A nanobody against a four helix bundle protein

The starting design was a nanobody of 114 residues, lying against the helices of a four helix bundle protein from Planctomycetota. The target sequence may be only one domain of that protein.

Target: MPDMTWWETEEMAVYISKTEAALDDWTMSNSQMRLEQNAVNRTAKKINKILSQTTEPEKKVFLVHLAGRIEGLRQHLTERLKRDIPRQGVAPE

Starting nanobody: QVQLVESGGGLVQAGGSLRLSCAASGSTLSNYIVGWYRQAPGKQRELVAAIFPDGFTYYADSVKGRFTLSRDNAKNTVYLQMNSLKPEDTAVYYCNVMSDSGYWGQGTQVTVSS

Here is the predicted structure of the unmutated complex.
Amino acid sequence: MPDMTWWETEEMAVYISKTEAALDDWTMSNSQMRLEQNAVNRTAKKINKILSQTTEPEKKVFLVHLAGRIEGLRQHLTERLKRDIPRQGVAPE
Amino acid sequence: QVQLVESGGGLVQAGGSLRLSCAASGSTLSNYIVGWYRQAPGKQRELVAAIFPDGFTYYADSVKGRFTLSRDNAKNTVYLQMNSLKPEDTAVYYCNVMSDSGYWGQGTQVTVSS
């Protein structure tokens, strides 16, 4: 039977692929992109938790690859939100 | 409160070598998966290598066989040995723990001339 952790990693891989495609499509509003930041952050924490418990080399390779992809998404969302926020959105004090 | 400082970058000719260092304060690096990332001008930041608490290492295909990670627990430092450097390895290199979602240091510049 499949491990429940394995199903979670497959679901995360699908999420990452869909989100990468949606960002390339440029159809997300700013409010949607902020929601995606939250989801990306939650997904990253879940990947890191599973990684910390993973002993099998094949799962380590798969999960660390996902962690790299999710970090790329996080950076991409941050850059998109900077472009969509005028200069009035200055750095906080 | 993990603060990481990258060092060891520089200018090197193609085929040369550099060793990057990732030194930590505030937390013990051996408890974390430590990743080395790079970002070339106009490109997104990418993971190139990672070292696990148990010593397992991951390398991206573009650097496999040329880059080697190691750890010195006494110095709370992770090293990235980069051999057979190519111009496409030119980037700012960053280390970070894979549980940290927020703060990146300045990185260390690696420039490989042809």

Numbering runs sequentially along each chain, with no antibody scheme. Every structure and ranking here came from computer prediction, and nothing was measured at the bench.

The binder's CDR2 covered a largely hydrophobic patch made by the target's L51, P57, V61 and V64, with the target's K60 alongside. CDR3 reached the target's N48 and R74, while the framework lay against its G68, E71 and Q75. A script chose the swaps, always in the binder, and each variant was compared with the best so far, the working design.

The first variant combined F52L, Y58E and D100N. F52 had rested on the target's L51, K60 and V64, Y58 on its V61 and V64, and D100 had no steady partner. It ranked lower. L52 kept only the target's K60, E58 added a hydrogen bond to its H65, and N100 met its K45, while CDR3 and framework contacts slipped elsewhere. Thinner hydrophobic coverage may have outweighed the gains.

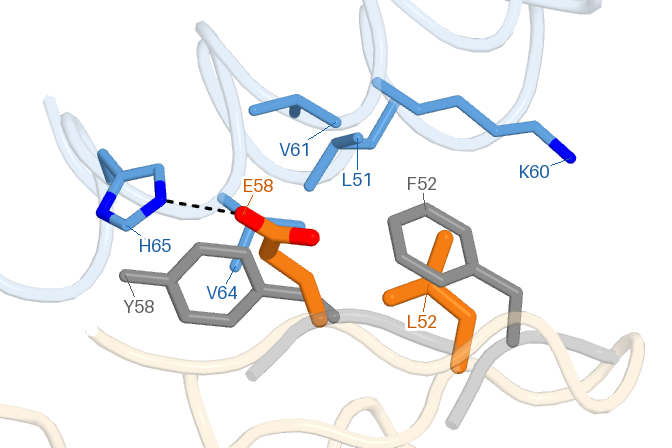
Y58E and F52L near the target's L51, K60, V61, V64 and H65, with old side chains gray, new ones orange and target residues blue. Here and below, any dashes link polar atoms that lie close in one sampled model; some don't hold up in repeat predictions, and the text doesn't count them.

Next came M98R with S99K. M98 had packed against the target's V64 and made a backbone hydrogen bond to its N48, which S99 only grazed. This ranked far lower, and no reliable pose emerged. Two new positive charges near a hydrophobic patch and the target's R74 may have been hard to accommodate.

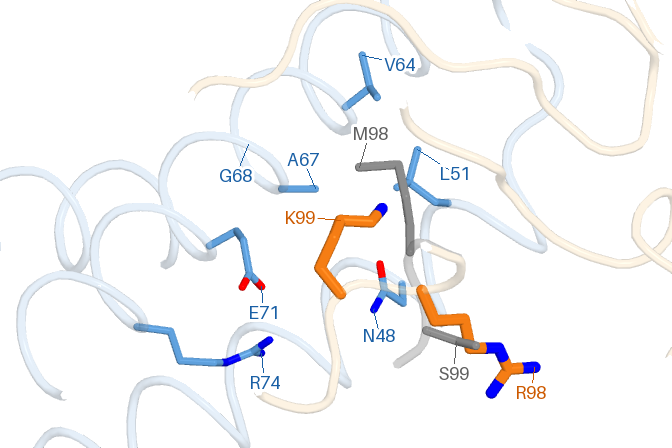
M98R and S99K overlaid on the earlier pose, near the target's N48, V64, E71 and R74.

A50P was paired with F56L. A50 had brushed the target's V64, and F56 had covered its P57, K60 and V61. The ranking fell steeply, with no dependable placement of the binder. Proline lacks a backbone hydrogen bond donor and could have disturbed the strand entering CDR2, though it was not tried alone.

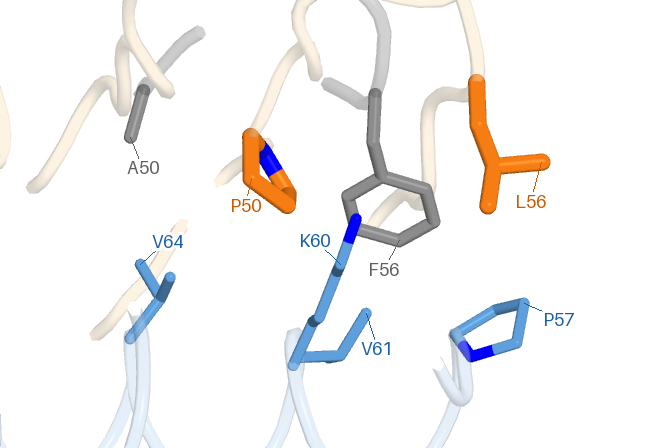
F56L and A50P beside the target's P57, K60, V61 and V64.

F52I, by itself, replaced the ring that lay on the target's L51, K60 and V64. It ranked higher and became the working design. I52 kept L51 and K60 but gave up V64. Around it, the binder's Y58 reached the target's H65 and its N96 hydrogen bonded to the target's E71, while some other packing was lost. The benefit may have come from this resettling of the neighbours.

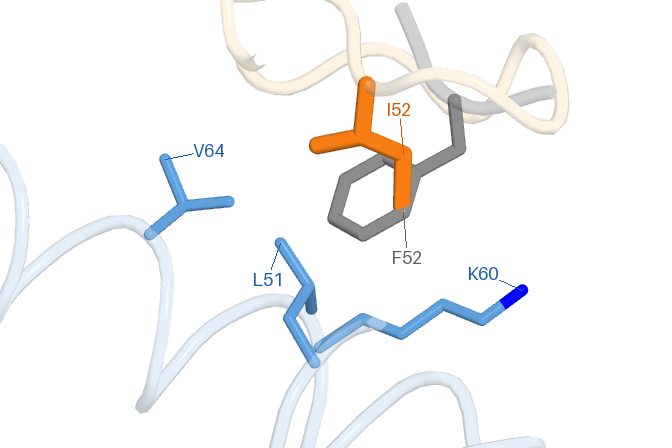
F52I with the target's L51, K60 and V64.

Then came Y58L and D100E. Y58 now touched the target's V61 and V64 and hydrogen bonded to its H65, while D100 touched its K45 and made a backbone bond to its R74. The variant ranked about level and was not kept. L58 held both valines but lost H65, and E100 formed a salt bridge with K45, so loss and gain may have cancelled.

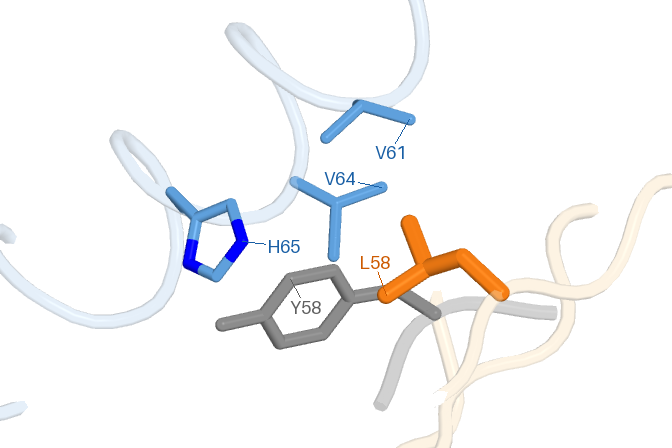
Y58L with the target's V61, V64 and H65.

T28I altered a CDR1 residue with no lasting target contact. The ranking was essentially unchanged, and the swap was left behind. I28 also stayed clear of the target, which probably explains the indifference, although hydrogen bonds from the binder's N96 and S101 dropped out.

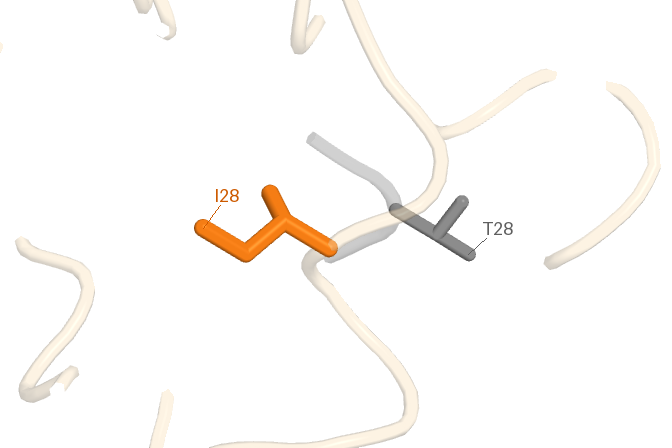
T28I, with no target residue near enough to draw.

F56L was next combined with S99E. F56 sat on the target's P57, K60 and V61, and S99 skimmed its A44, N48 and R74. The pair ranked worse. L56 kept the same partners and E99 made only glancing contact, but the binder's I52 lost the target's K60 and its Y58 lost V61. CDR2 may have loosened, despite new framework contacts.

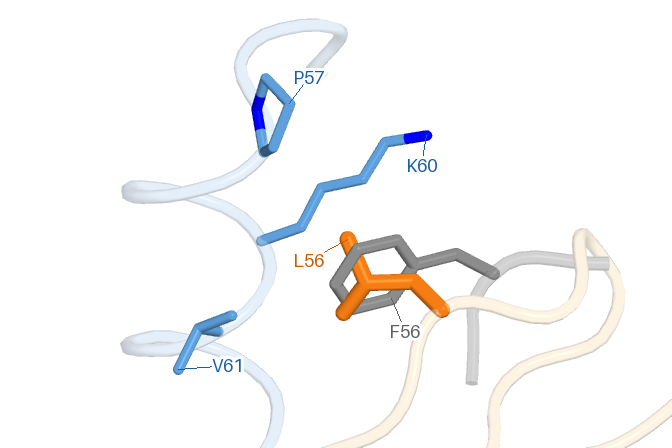
F56L against the target's P57, K60 and V61.

Another variant put T28I, away from the interface, together with F56L, on that same target patch. It ranked lower. L56 retained only the target's K60, and the binder's Y58 again left V61. Since T28I alone had been neutral, leucine was the likely cost, perhaps covering less surface than the ring in this setting.

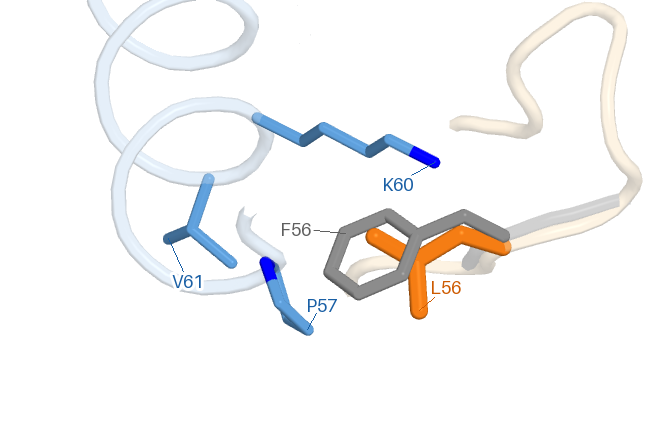
F56L and the target's P57, K60 and V61.

Y58R, N96I and D100T came together. Y58 had lain on the target's V61, V64 and H65, N96 had hydrogen bonded to its E71, and D100 had met its K45 and R74. The result ranked much worse and had no trustworthy pose. Placing a charge over the valines while removing a polar partner for E71 could have been too much at once.

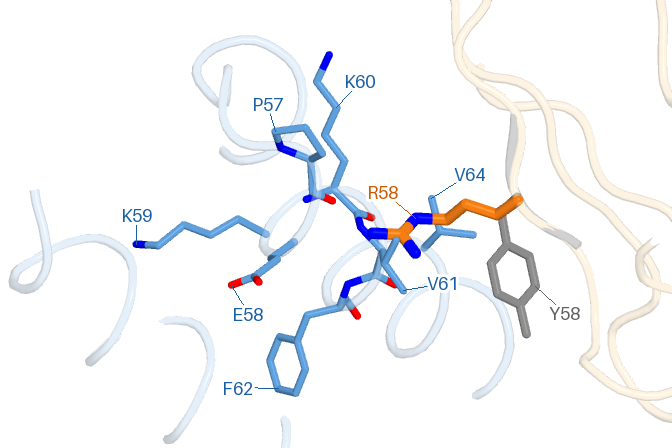
Y58R overlaid on the earlier pose, near target residues including K60, V61 and V64.

S30R changed a CDR1 position that had no regular partner on the target. It ranked about the same and was not adopted. The arginine found no partner either, suggesting that this position lay outside the interface.

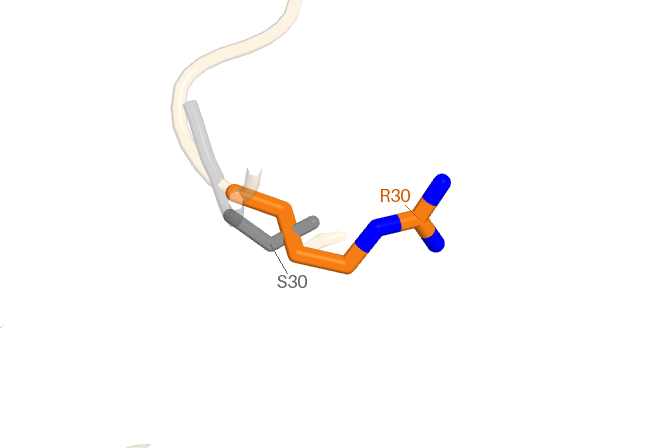
S30R, with no target residue within drawing distance.

D54Y, F56N and Y58S were all in CDR2. D54 had formed a salt bridge with the target's K60, and the two rings had spanned its P57, K60, V61, V64 and H65. This variant ranked far lower, and the prediction could not settle on a pose. The loop had lost its charge pair and much of its hydrophobic face, and either loss might have sufficed.

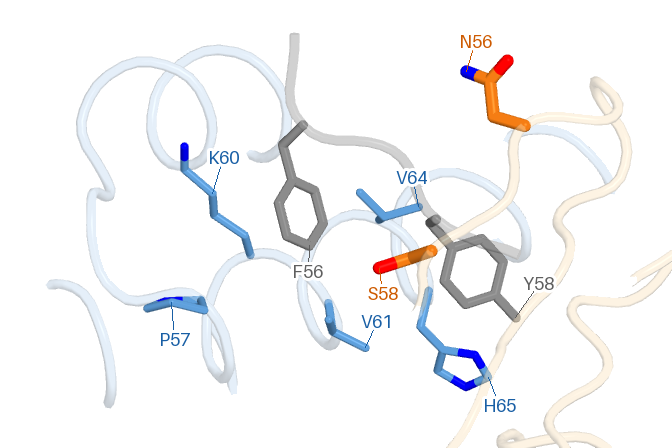
Y58S and F56N near the target's P57, K60, V61, V64 and H65.

Y58H came with M98W. Y58 had covered the target's V61, V64 and H65, while M98 nestled among its A44, I47, A67 and E71, with a backbone bond to N48. The ranking dropped sharply. H58 lost V61, and W98 kept only A67. A rigid, bulky ring may have fitted poorly where flexible methionine had lain, though the histidine could share the blame.

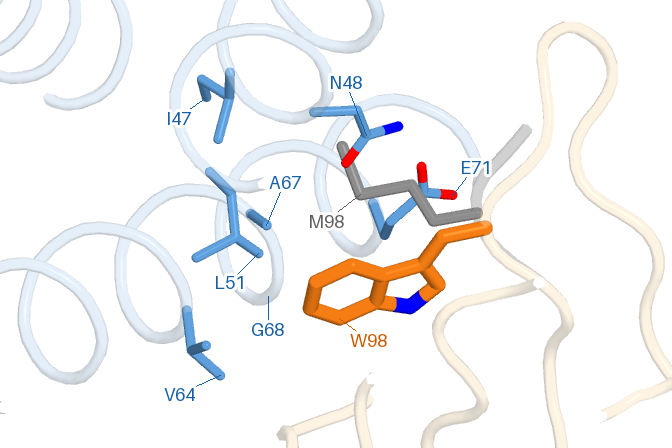
M98W among the target's I47, N48, L51, V64, A67, G68 and E71.

D54N and M98S replaced the partner of the target's K60 and that same nestled methionine. They ranked far worse. The binder took up a different pose, with N54 bonded to the backbone of the target's G68 and S98 hardly reaching its V61. Both old residues had probably helped hold the original register.

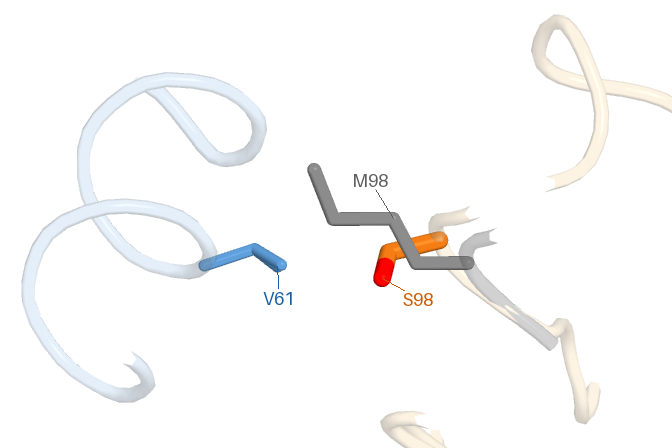
M98S near the target's V61, with the two designs superimposed.

D54Y was then made alone, at the salt bridge to the target's K60. It ranked far lower, leaving no convincing pose. Here one swap was responsible. Every variant without the aspartate had fared badly, which suggests that a compact negative charge beside this lysine anchored the loop.

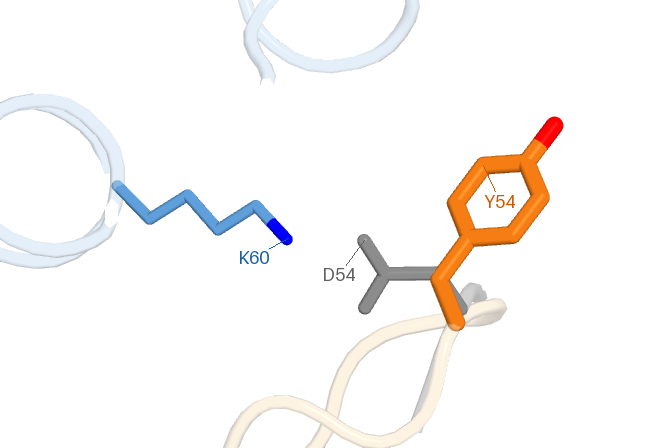
D54Y overlaid on the earlier pose, beside the target's K60.

Another variant carried I52F, Y58F and S101N. I52 had touched the target's L51 and K60, Y58 its V61, V64 and H65, and S101 had made a backbone bond to its R74. It ranked worse. F52 regained V64, but F58 lost V61 and, lacking a hydroxyl, the hydrogen bond to H65, while N101 only brushed R74. Those losses may have outweighed new framework contacts.

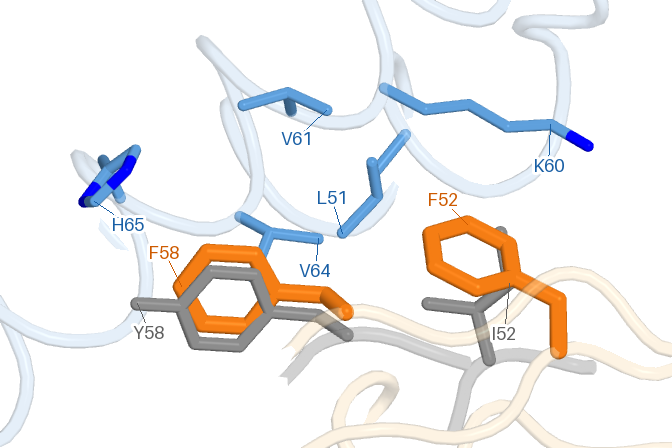
I52F and Y58F with the target's L51, K60, V61, V64 and H65.

F56L was also tried with G102S. F56 had covered the target's P57, K60 and V61, and G102 had just skirted its E71 and R74. This ranked higher, and both swaps entered the working design. L56 lost V61, but S102 hydrogen bonded to E71, and the binder's Q44 and L47 gained packing on the target's H76 and G68. CDR3 lost backbone bonds to the target's N48 and R74. Given leucine's earlier showing, serine plausibly helped, but it was never tested separately.

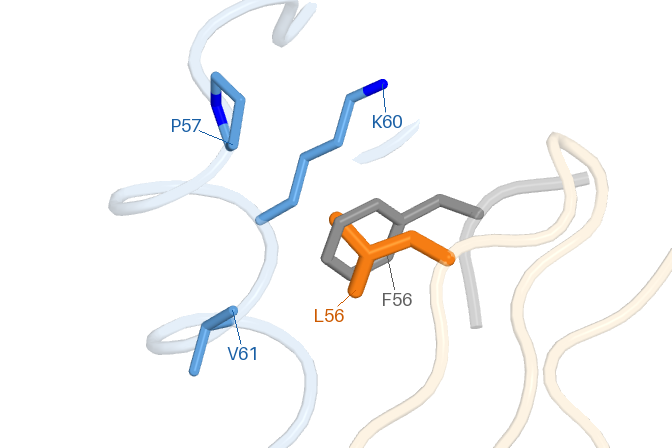
F56L beside the target's P57, K60 and V61.

I52V shortened a side chain that touched the target's L51 and K60. The ranking held steady, and isoleucine stayed. V52 kept only L51, while the binder's M98 recovered its backbone bond to the target's N48, possibly an even trade.

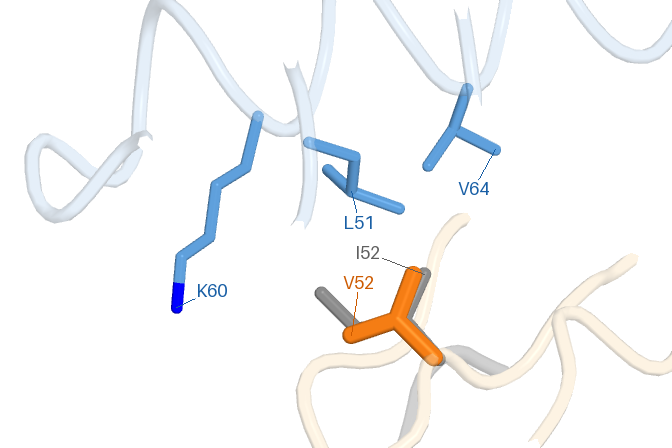
I52V near the target's L51, K60 and V64.

I33R, I52F and S99E were made together. I33 had rested on the target's L51, I52 on its L51 and K60, and S99 had a backbone bond to its R74. The variant ranked better and became the working design. R33 still lay on L51 and added a hydrogen bond to the target's N48, a job suited to a long chain with a polar tip. F52 regained V64, and the backbone of E99 bonded to N48. The binder's Q39 also reached the target's E79 and its L56 recovered V61, though its N96 left E71. Better engagement of N48 may have helped, but no swap can be credited alone.

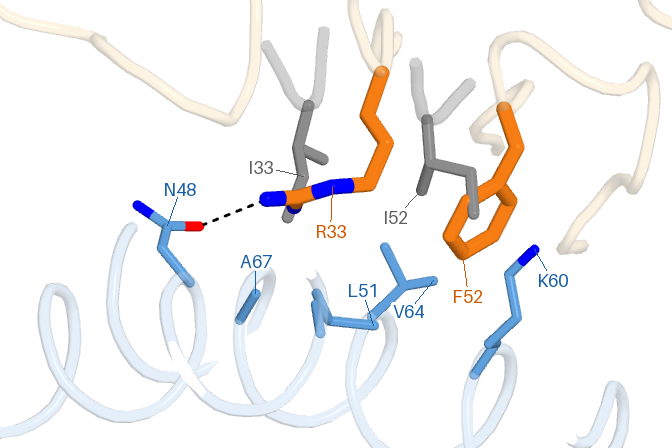
I52F and I33R with the target's N48, L51, K60, V64 and A67.

That variant was the best overall and ranked far above the start, with a confidently predicted interface. It carried I33R, F56L, S99E and G102S, and position 52 had returned to phenylalanine.

Final nanobody: QVQLVESGGGLVQAGGSLRLSCAASGSTLSNYRVGWYRQAPGKQRELVAAIFPDGLTYYADSVKGRFTLSRDNAKNTVYLQMNSLKPEDTAVYYCNVMEDSSYWGQGTQVTVSS

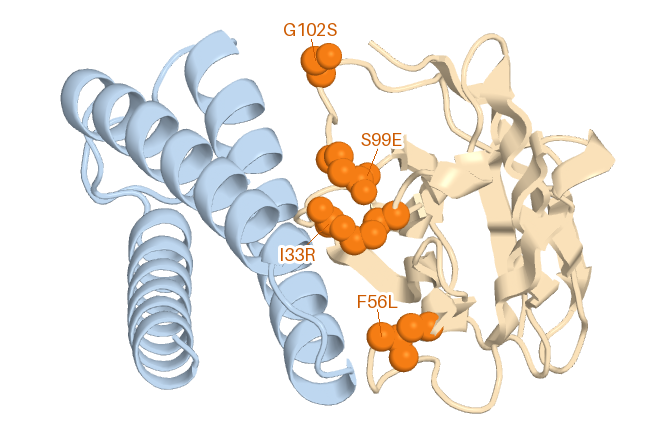
The final complex, with the target pale blue, the binder pale orange and side chains that differ from the start as orange spheres.

The predictions favor a binder that covers this target's hydrophobic patch and pins its polar edges. The clearest preference was for aspartate at binder position 54, facing the target's K60. Positions 52 and 56 suited hydrophobic side chains over the target's L51, P57, V61 and V64, with the choice of ring or branched chain depending on the other swaps. Tyrosine at 58 both covered the valines and bonded to the target's H65, and flexible methionine at 98 lay on its V64 and A67.

At the edges, the favored design met the target's N48 with R33 and the backbone of E99, and its E71 and R74 with S101, while the framework ran along the helix from the target's G68 to E79. Swaps at binder positions 28 and 30 brought nothing. The predictions argue against giving up D54 and, less firmly because the swaps came in groups, against replacing M98, putting proline at 50 or making the hydrophobic face of CDR2 polar or charged.